The target is a thioredoxin family protein from Microbacteriaceae.

Target sequence: MATIELLHIAGCPNSELTLVRLQRAVDNAMPSNTLITSTVVDSAETAAQVPFAGSPTILVDGVDLFPTDGRTTDLACRIYHTPNGPAGSPTQQQIEAALAAHG

Starting binder, a nanobody numbered sequentially from its first residue: QVQLVESGGGLVQAGGSLRLSCAASGRLSSSYAMGWFRQAPGKEREFVAVVAMSSGRTDYAHSVKGRFTISRDNAKNTVYLQMNSLKPEDTAVYYCAVIMFGEDNTLKTYWGQGTQVTVSS

Predicted structure:
């Protein structure tokens, strides 16, 4: 059973849309009882304890769903490269594809 | 516990318009989204539209983009769905949803009871 975790900073405007997209992607691609949990990254110490790459970061089994070379302890927003250009959240389709490829 | 009160459904001829509204109350997170899903007879519930309540950012299903507009009144924890250019295939029960992390820190969707939209040809 995969564990899914959203790492985010409080007040990040990108988190609300990402959680919706993540829930939809999980509903489509994962078992019906798959849980998505939240970790608020509120300090450099907390950021150092998880593989945080900016807000939001999506982890599946503790691994960044969109691997980058840039773990960070900075409490900052993350940029995703999407078909519509750089954005603060991956697209619904990007999340679904990444979940399906997780294996 | 979150309560959702939907309104605005009904019967309309193809090409017509309806406006749905939904007010949320109860234990709402400081960061949440509201949206609309629909379920036609014999089909699975499908996503229609969502708005991030703080930022105002929106997503739409491809089938409704350009015809439906979601908006919110964040002060009233209320979401609206303006449905224009309605087609018979839009006939469904429309469910309001609140999507947020619950007190147990898991992501949850809270559903309204649904409102019927029927589009006649």
């Amino acid at each position: 059973m995969a564990t899914i975790e959203l790492l985010h900073i409080a007040g990040c405007p990108n988190s609300e849309l990402t959680l919706v997209r993540l829930q939809r992607a999980v509903d489509n691609a994962m078992p019906s009882n798959t849980l998505i949990t939240s970790t608020v990254v509120d300090s450099a110490e907390t950021a150092a304890q998880v593989p945080f790459a900016g807000s939001p970061t999506i982890l599946v089994d503790g691994v960044d769903l969109f691997p980058t070379d840039g773990r960070t302890t900075d409490l900052a927003c993350r940029i995703y490269h999407t078909p519509n250009g750089p954005a603060g959240s991956p697209t619904q389709q990007q999340i679904e594809a990444a979940l399906a490829a997780h294996g | 516990q979150v309560q959702l009160v939907e309104s605005g459904g009904g019967l309309v001829q193809a090409g017509g318009s309806l406006r749905l509204s939904c007010a949320a109350s109860g234990r709402l997170s400081s960061s949440y989204a509201m949206g609309w899903f629909r379920q036609a007879p014999g089909k699975e519930r499908e996503f229609v539209a969502v708005v991030a309540m703080s930022s105002g950012r929106t997503d739409y299903a491809h089938s409704v983009k350009g015809r439906f507009t979601i908006s919110r009144d964040n002060a009233k924890n209320t979401v609206y769905l303006q449905m224009n250019s309605l087609k018979p295939e839009d006939t469904a029960v429309y469910y309001c949803a609140v999507i947020m992390f619950g007190e147990d820190n898991t992501l949850k969707t809270y559903w309204g009871q649904g409102t019927q939209v029927t589009v006649s040809s």

Every structure and every binding effect described here is computed, not measured.

The first round puts glutamate in place of Arg57 and leucine in place of Ile99. With these two changes, the hold of the binder on the target is predicted to stay essentially unchanged, so neither is carried forward. Arg57, in the second binding loop (CDR2), starts out hydrogen-bonded to the target's Asn14; Glu57 only grazes Asn14 and Leu17. Ile99, in the third loop (CDR3), rests against the target's Leu19 and Val20, and Leu99 keeps both while adding Gln23. Nearby, the binder's Asn105 loses its contacts with the target's Ser38. Leucine probably substitutes easily here because it is as greasy as isoleucine and about the same size.

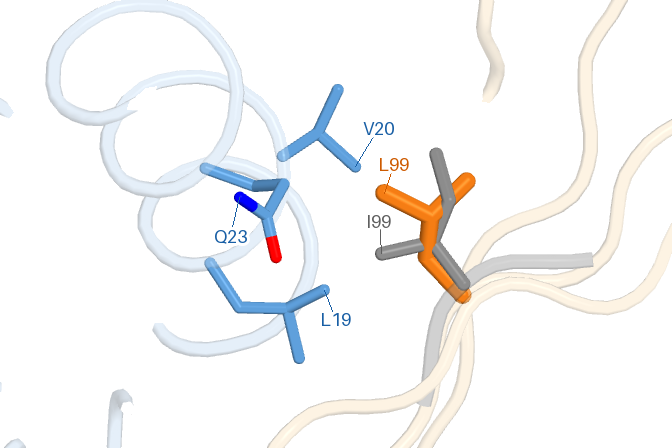
Leucine in place of Ile99, with the old side chain in gray, the new one in orange and the target's Leu19, Val20 and Gln23 in blue. In every panel, a dashed line is a polar contact in that particular model; the description keeps to bonds found in a majority of the models.

The next round puts arginine in place of Tyr32 and tyrosine in place of Leu107. Judged against the best design so far, the pair is predicted to confer much poorer binding to the target, and the design stays as it was. Tyr32, in CDR1, offers its backbone to the target's Glu16 in a hydrogen bond. Leu107, in CDR3, lies against the target's Leu19, Gln23 and Ile36 and also pairs backbone to backbone with Ile36. With both changes in, the model finds no placement it can trust, so there are no new contacts to read. Tyrosine may simply be too large for leucine's place, but the round cannot say which change does the harm.

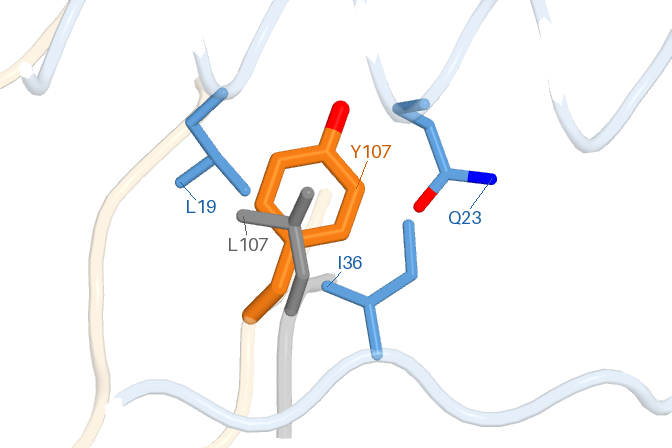
Tyrosine in place of Leu107, shown with the target's Leu19, Gln23 and Ile36.

Now tyrosine goes in place of Asp59 and serine in place of Phe101. Binding with this pair is predicted to worsen greatly, and neither change is kept. Asp59, in CDR2, touches the target's Leu17 and forms a salt bridge with its Arg21. Phe101, in CDR3, reaches five target residues: Leu6, Leu19, Ile36, Thr37 and Ser38. The variant has no reliable pose. Serine is small and polar, so it probably cannot cover the greasy surface that the phenylalanine ring covers, though losing the charge at position 59 may matter too.

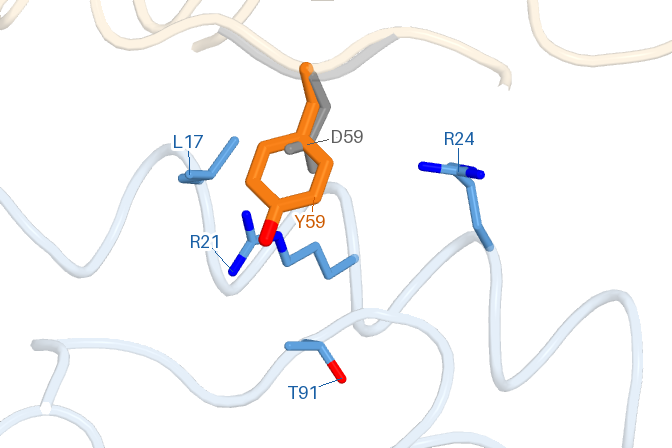
Tyrosine in place of Asp59, the variant laid onto the earlier design's pose, with the target's Leu17, Arg21, Arg24 and Thr91.

The next round puts glutamate in place of Ser54 and, again, tyrosine in place of Asp59. With these changes, the hold of the binder on the target is predicted to loosen severely, and the best design so far stands. Ser54, in CDR2, hydrogen-bonds to the target's Glu16 through both its backbone and its side chain, while Asp59 still has its salt bridge to Arg21. The model cannot settle the variant on the target. Glutamate would bring a negative charge toward the negative Glu16, a likely source of repulsion, but tyrosine at 59 is an equally open suspect.

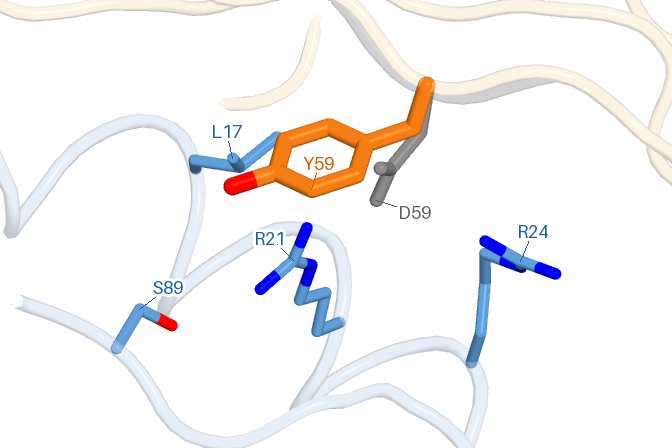
Tyrosine in place of Asp59, the variant laid onto the earlier design's pose, with the target's Leu17, Arg21, Arg24 and Ser89.

Next come serine in place of Met53 and isoleucine in place of Thr106. Judged against the best design so far, the pair is predicted to confer improved binding to the target, and both changes are carried forward. Met53, in CDR2, uses only its backbone to hydrogen-bond to the target's Glu16; Ser53 keeps that bond and adds one from its side chain. Thr106, in CDR3, just skims the target's Leu35, Ile36 and Thr37, whereas Ile106 sits firmly against Leu35. There are costs: Tyr32 loses its backbone bond to Glu16, and Asp59 its contact with Leu17. The gains plausibly come from matching a polar side chain to Glu16 and a greasy one to Leu35, but the two are not separated.

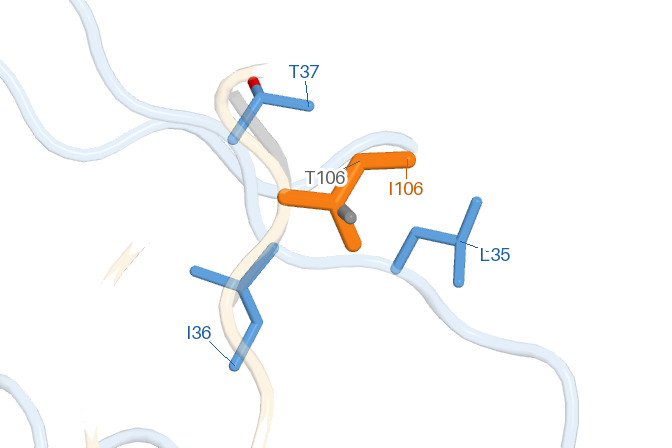
Isoleucine in place of Thr106, shown with the target's Leu35, Ile36 and Thr37.

The next round puts leucine in place of Ser54 and tyrosine in place of Leu107. Binding with these two is predicted to worsen greatly, and neither is kept. Ser54 still makes its two kinds of hydrogen bond to the target's Glu16, and Leu107 still covers Leu19, Gln23 and Ile36. No dependable pose emerges for the variant. A leucine side chain cannot hydrogen-bond to Glu16, which may be part of the trouble; tyrosine at 107 also appears in an earlier failure, again with a partner.

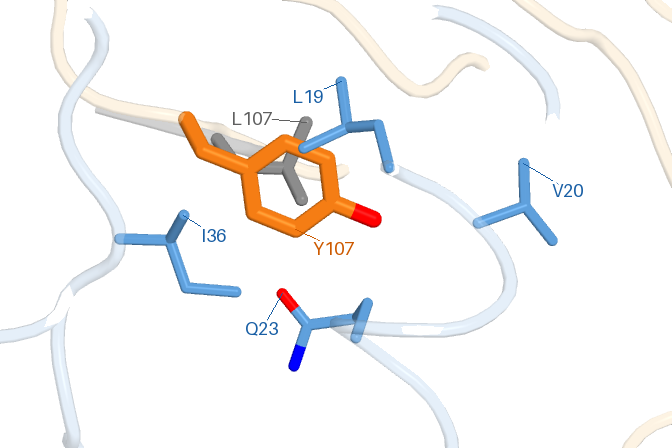
Tyrosine in place of Leu107, shown with the target's Leu19, Val20, Gln23 and Ile36.

Now tryptophan goes in place of Arg57 and serine in place of Phe101. With this pair, the hold of the binder on the target is predicted to loosen severely, so the design does not change. Arg57 by now both hydrogen-bonds to the target's Asn14 and rests on Leu17; Trp57 keeps only Leu17. Phe101 gives up its whole five-residue patch, and Ser101 merely brushes Ser38. The salt bridge between the binder's Asp59 and the target's Arg21 goes as well. The largest visible loss is at 101, where serine is probably too small to fill the space, but tryptophan's share remains unknown.

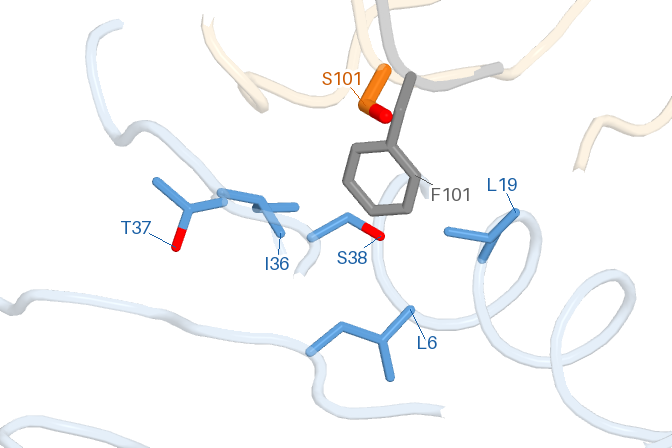
Serine in place of Phe101, shown with the target's Leu6, Leu19, Ile36, Thr37 and Ser38.

The next round returns methionine in place of Ser53 and puts lysine in place of Ser55. Judged against the best design so far, the pair is predicted to confer weaker binding to the target, and it is not carried forward. Met53 keeps the backbone hydrogen bond to the target's Glu16 but loses the one made by serine's side chain. At position 55, also in CDR2, lysine stays against Pro13 just as serine does, and Asp59 regains its contact with Leu17. The missing side-chain bond at 53 is the clearest loss, and fits the earlier gain with serine there, though lysine may contribute.

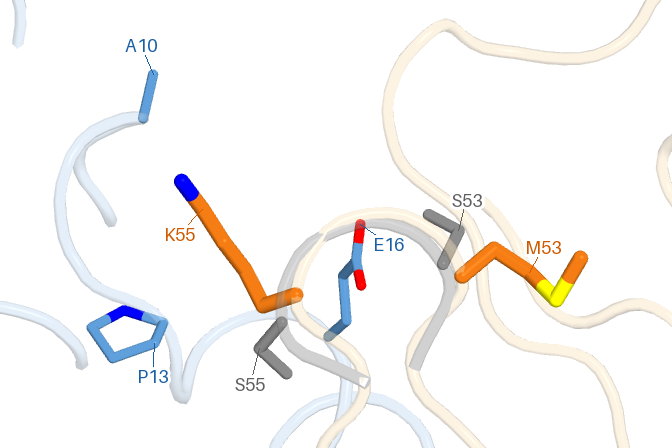
Methionine in place of Ser53 and lysine in place of Ser55, shown with the target's Ala10, Pro13 and Glu16.

Next, glutamine goes in place of Ala33 and glycine in place of Ala52. Binding with these changes is predicted to worsen greatly, and both are dropped. Ala33, in CDR1, only lightly touches the target's Glu16 and Val20, while Ala52, in CDR2, sits against Glu16. The variant has no pose worth trusting. Glutamine is bulkier and more polar than alanine, which may suit poorly a spot beside Val20, but the contacts alone do not explain so large a drop.

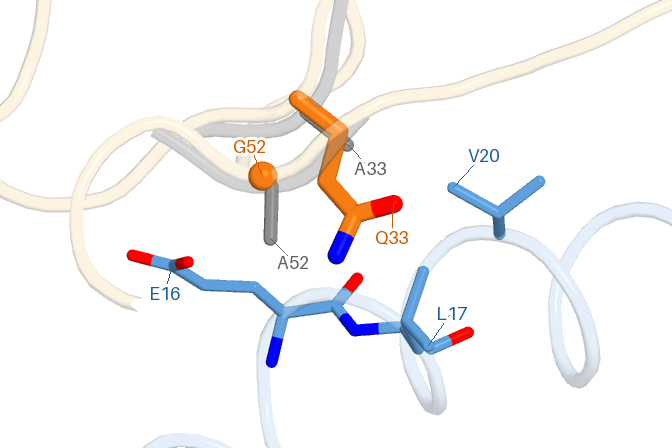
Glutamine in place of Ala33 and glycine in place of Ala52, the variant laid onto the earlier design's pose, with the target's Glu16, Leu17 and Val20.

The next round puts valine in place of Ala33 and serine in place of Asp59. With both in place, the hold of the binder on the target is predicted to tighten, and they join the best design so far. Val33 turns a light touch into solid contact with the target's Glu16, Leu17 and Val20. Ser59 gives up the salt bridge to Arg21 and rests on Leu17 instead. Elsewhere, Ser55 gains backbone and side-chain hydrogen bonds to Glu16, the framework's Phe37 meets Arg24, and Ser53 loses its backbone bond to Glu16 while keeping the side-chain one. Valine's extra greasy surface likely helps, and the salt bridge appears dispensable in this combination.

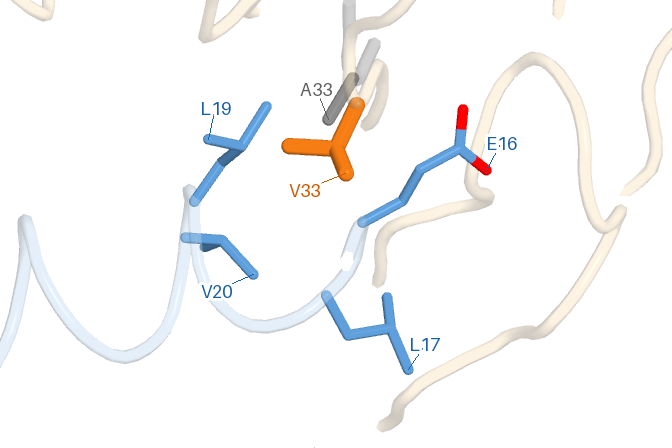
Valine in place of Ala33, shown with the target's Glu16, Leu17, Leu19 and Val20.

Now phenylalanine goes in place of Thr58 and valine in place of Phe101. Judged against the best design so far, the pair is predicted to confer far weaker binding to the target, and the design stays put. Thr58, in CDR2, has only a faint contact with the target's Leu17, while Phe101 still covers its broad patch from Leu6 to Ser38. The model offers no convincing pose. Valine is greasy, like phenylalanine, but much smaller and without a ring, so it probably leaves part of the patch uncovered; the bulk added at 58 could also be to blame.

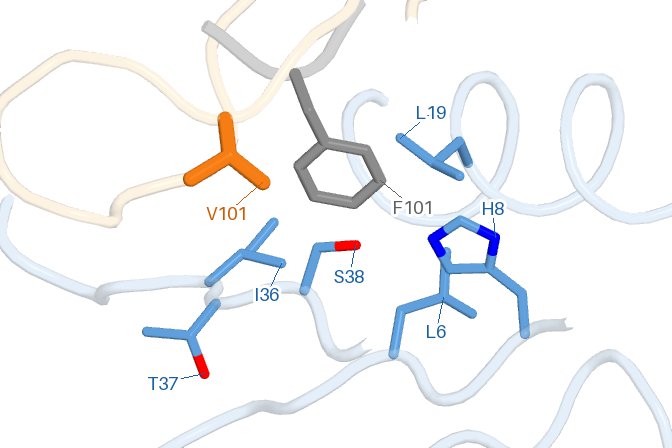
Valine in place of Phe101, shown with the target's Leu6, His8, Leu19, Ile36, Thr37 and Ser38.

The next round puts alanine in place of Ser59 and serine in place of Ile106. Binding with this pair is predicted to worsen greatly, and neither change is kept. Before, Ser59 touches the target's Leu17 and Ile106 sits on Leu35. Afterward the binder shifts on the target, neither new residue holds a stable contact, and Phe37 leaves Arg24. Serine at 106 probably lacks the greasy surface to hold Leu35, but the shift in pose keeps the two changes from being judged separately.

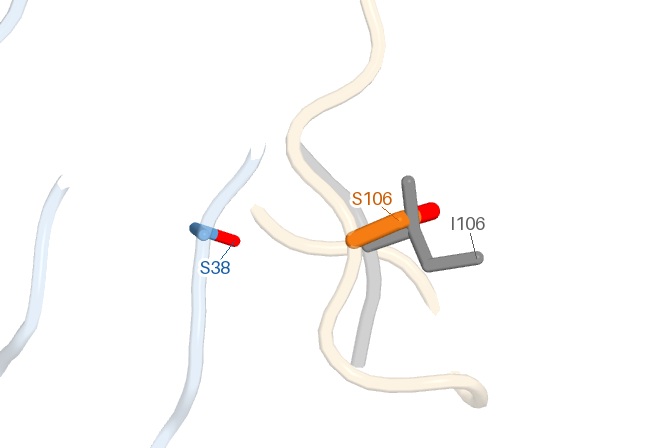
Serine in place of Ile106, the old binder laid onto the new pose, with the target's Ser38.

Next come phenylalanine in place of Leu107 and alanine in place of Thr109. With these changes, the hold of the binder on the target is predicted to loosen severely, and the best design so far is kept. Leu107 has its contacts with the target's Leu19, Gln23 and Ile36, plus the backbone pairing with Ile36. Thr109, at the end of CDR3, hardly meets Gln23. The variant's position cannot be modelled with confidence. Phenylalanine is as greasy as leucine but larger, so size rather than polarity may be the problem at 107, if that change is the cause.

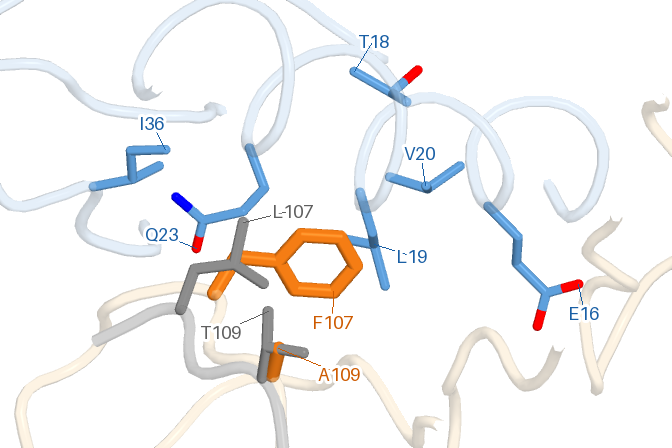
Phenylalanine in place of Leu107 and alanine in place of Thr109, the variant laid onto the earlier design's pose, with the target's Glu16, Thr18, Leu19, Val20, Gln23 and Ile36.

The next round puts leucine in place of Val33 and tyrosine in place of Ser54. Judged against the best design so far, the pair is predicted to confer much poorer binding to the target, and it is set aside. Val33 lies against the target's Glu16, Leu17 and Val20, and Ser54 hydrogen-bonds to Glu16 through backbone and side chain. Again no credible pose results. Both newcomers are larger than what they replace, so crowding is a reasonable guess, without showing which one matters more.

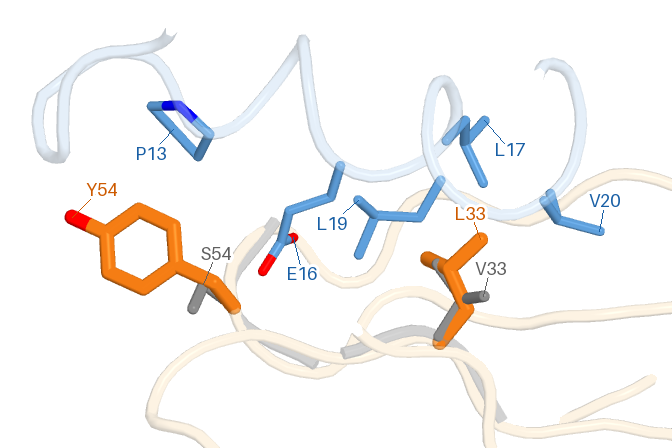
Leucine in place of Val33 and tyrosine in place of Ser54, the variant laid onto the earlier design's pose, with the target's Pro13, Glu16, Leu17, Leu19 and Val20.

Now leucine goes in place of Ser31 and arginine in place of Lys108. Binding with this pair is predicted to hold at about the same level, so neither change is carried forward. Ser31, in CDR1, hydrogen-bonds to the target's Glu16; Leu31 trades that bond for contact with His8, Ser15, Glu16 and Leu19. Position 108, in CDR3, barely meets Gln23 either way. Asn105 regains a side-chain hydrogen bond to the backbone of Ser38, but Val33 loses Leu17, Phe37 loses Arg24, and Arg57 no longer rests on Asn14. The new greasy contact may be offset by these losses.

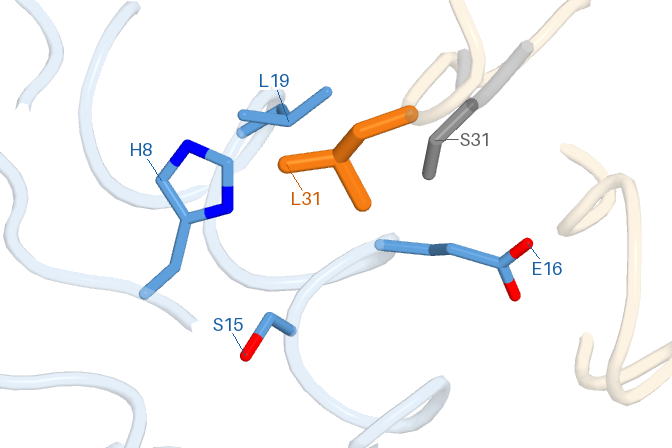
Leucine in place of Ser31, shown with the target's His8, Ser15, Glu16 and Leu19.

The next round puts methionine in place of Ser31 and asparagine in place of Arg57. With these two, the hold of the binder on the target is predicted to tighten, and both are carried forward. Met31 gives up serine's hydrogen bond to the target's Glu16 and lies against His8, Glu16 and Leu19. Asn57 is shorter than arginine and uncharged, yet it keeps the hydrogen bond to Asn14 and the contact with Leu17. Methionine's long, greasy side chain probably pays for the lost bond, though the benefit cannot be divided between the two positions.

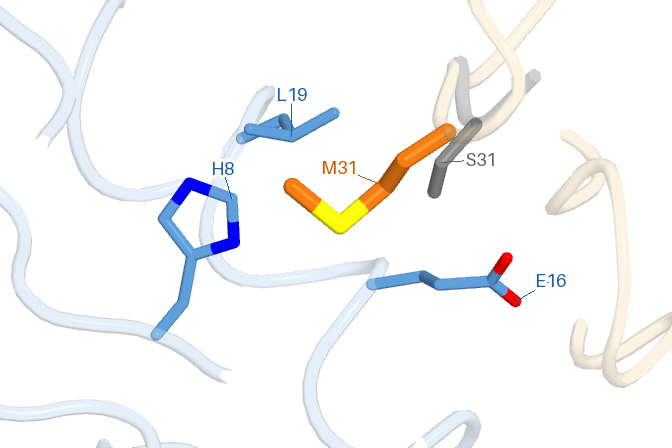
Methionine in place of Ser31, shown with the target's His8, Glu16 and Leu19.

Next, phenylalanine goes in place of Ile106 and arginine in place of Leu107. Judged against the best design so far, the pair is predicted to confer far weaker binding to the target, and it is not kept. Ile106 sits on the target's Leu35, and Leu107 on Leu19, Gln23 and Ile36. The variant yields no trustworthy pose. Arginine's charge is a poor match for the greasy Leu19 and Ile36, a likely but unproven cause, since phenylalanine changes the neighboring position at the same time.

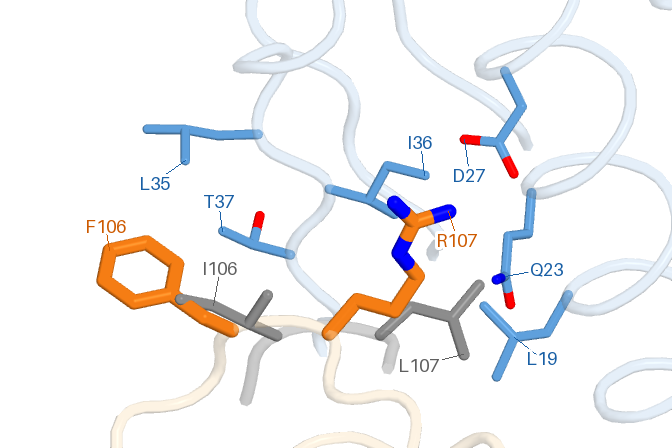
Phenylalanine in place of Ile106 and arginine in place of Leu107, shown with the target's Leu19, Gln23, Asp27, Leu35, Ile36 and Thr37.

The next round puts arginine in place of Tyr32 and methionine in place of Phe101. Binding with these changes is predicted to worsen greatly, and the design is left alone. Tyr32 now barely meets the target's Leu19, while Phe101 still spans Leu6, Leu19, Ile36, Thr37 and Ser38. The model cannot place the variant reliably. Methionine is greasy but has no aromatic ring, which may be what this patch needs; arginine at 32 clouds the reading.

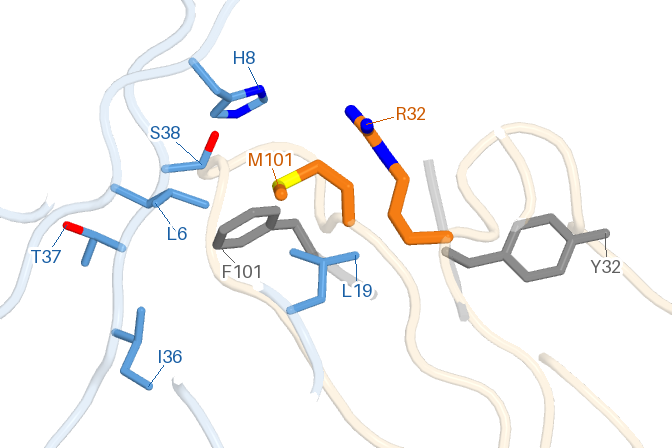
Arginine in place of Tyr32 and methionine in place of Phe101, the variant laid onto the earlier design's pose, with the target's Leu6, His8, Leu19, Ile36, Thr37 and Ser38.

The rounds end here, and the best design overall carries methionine at 31, valine at 33, serine at 53, asparagine at 57, serine at 59 and isoleucine at 106. It is predicted to bind far better than the starting binder.

Final binder sequence: QVQLVESGGGLVQAGGSLRLSCAASGRLSSMYVMGWFRQAPGKEREFVAVVASSSGNTSYAHSVKGRFTISRDNAKNTVYLQMNSLKPEDTAVYYCAVIMFGEDNILKTYWGQGTQVTVSS

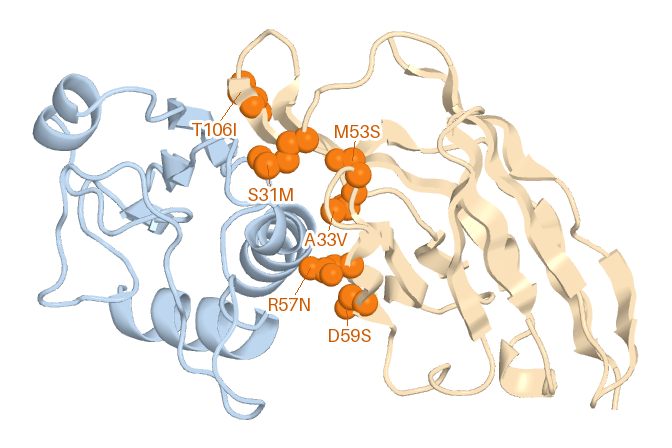
The whole final complex, with the target in pale blue, the binder in pale orange and the side chains that differ from the start as orange spheres.

What this target wants, according to the predictions, is a greasy CDR3 beside a small, polar CDR2. Changes always come in pairs, so each lesson about a single position is provisional. In CDR3, Phe101 covers the widest patch, and serine, valine and methionine there all appear in pairs with large predicted losses; the safest choice is to keep the aromatic ring. Leu107 is best left as leucine, since tyrosine, phenylalanine and arginine all appear in failing pairs. Position 106 favors isoleucine against Leu35, and position 99 accepts isoleucine or leucine.

In CDR2, the target's Glu16 favors small residues that can hydrogen-bond. Serine suits 53, and it should stay at 54, where glutamate, leucine and tyrosine all accompany steep losses. Serine at 55 also bonds to Glu16 in the final model. Asparagine serves well at 57, reaching Asn14 and Leu17. Serine works at 59 without the original salt bridge, while tyrosine there is best avoided.

In CDR1, the predictions favor methionine at 31, toward His8 and Leu19, and valine at 33, against Leu17 and Val20; glutamine or leucine at 33 is a risk. Above all, avoid shrinking Phe101, enlarging Leu107 or Ser54, and bringing a negative charge up to Glu16.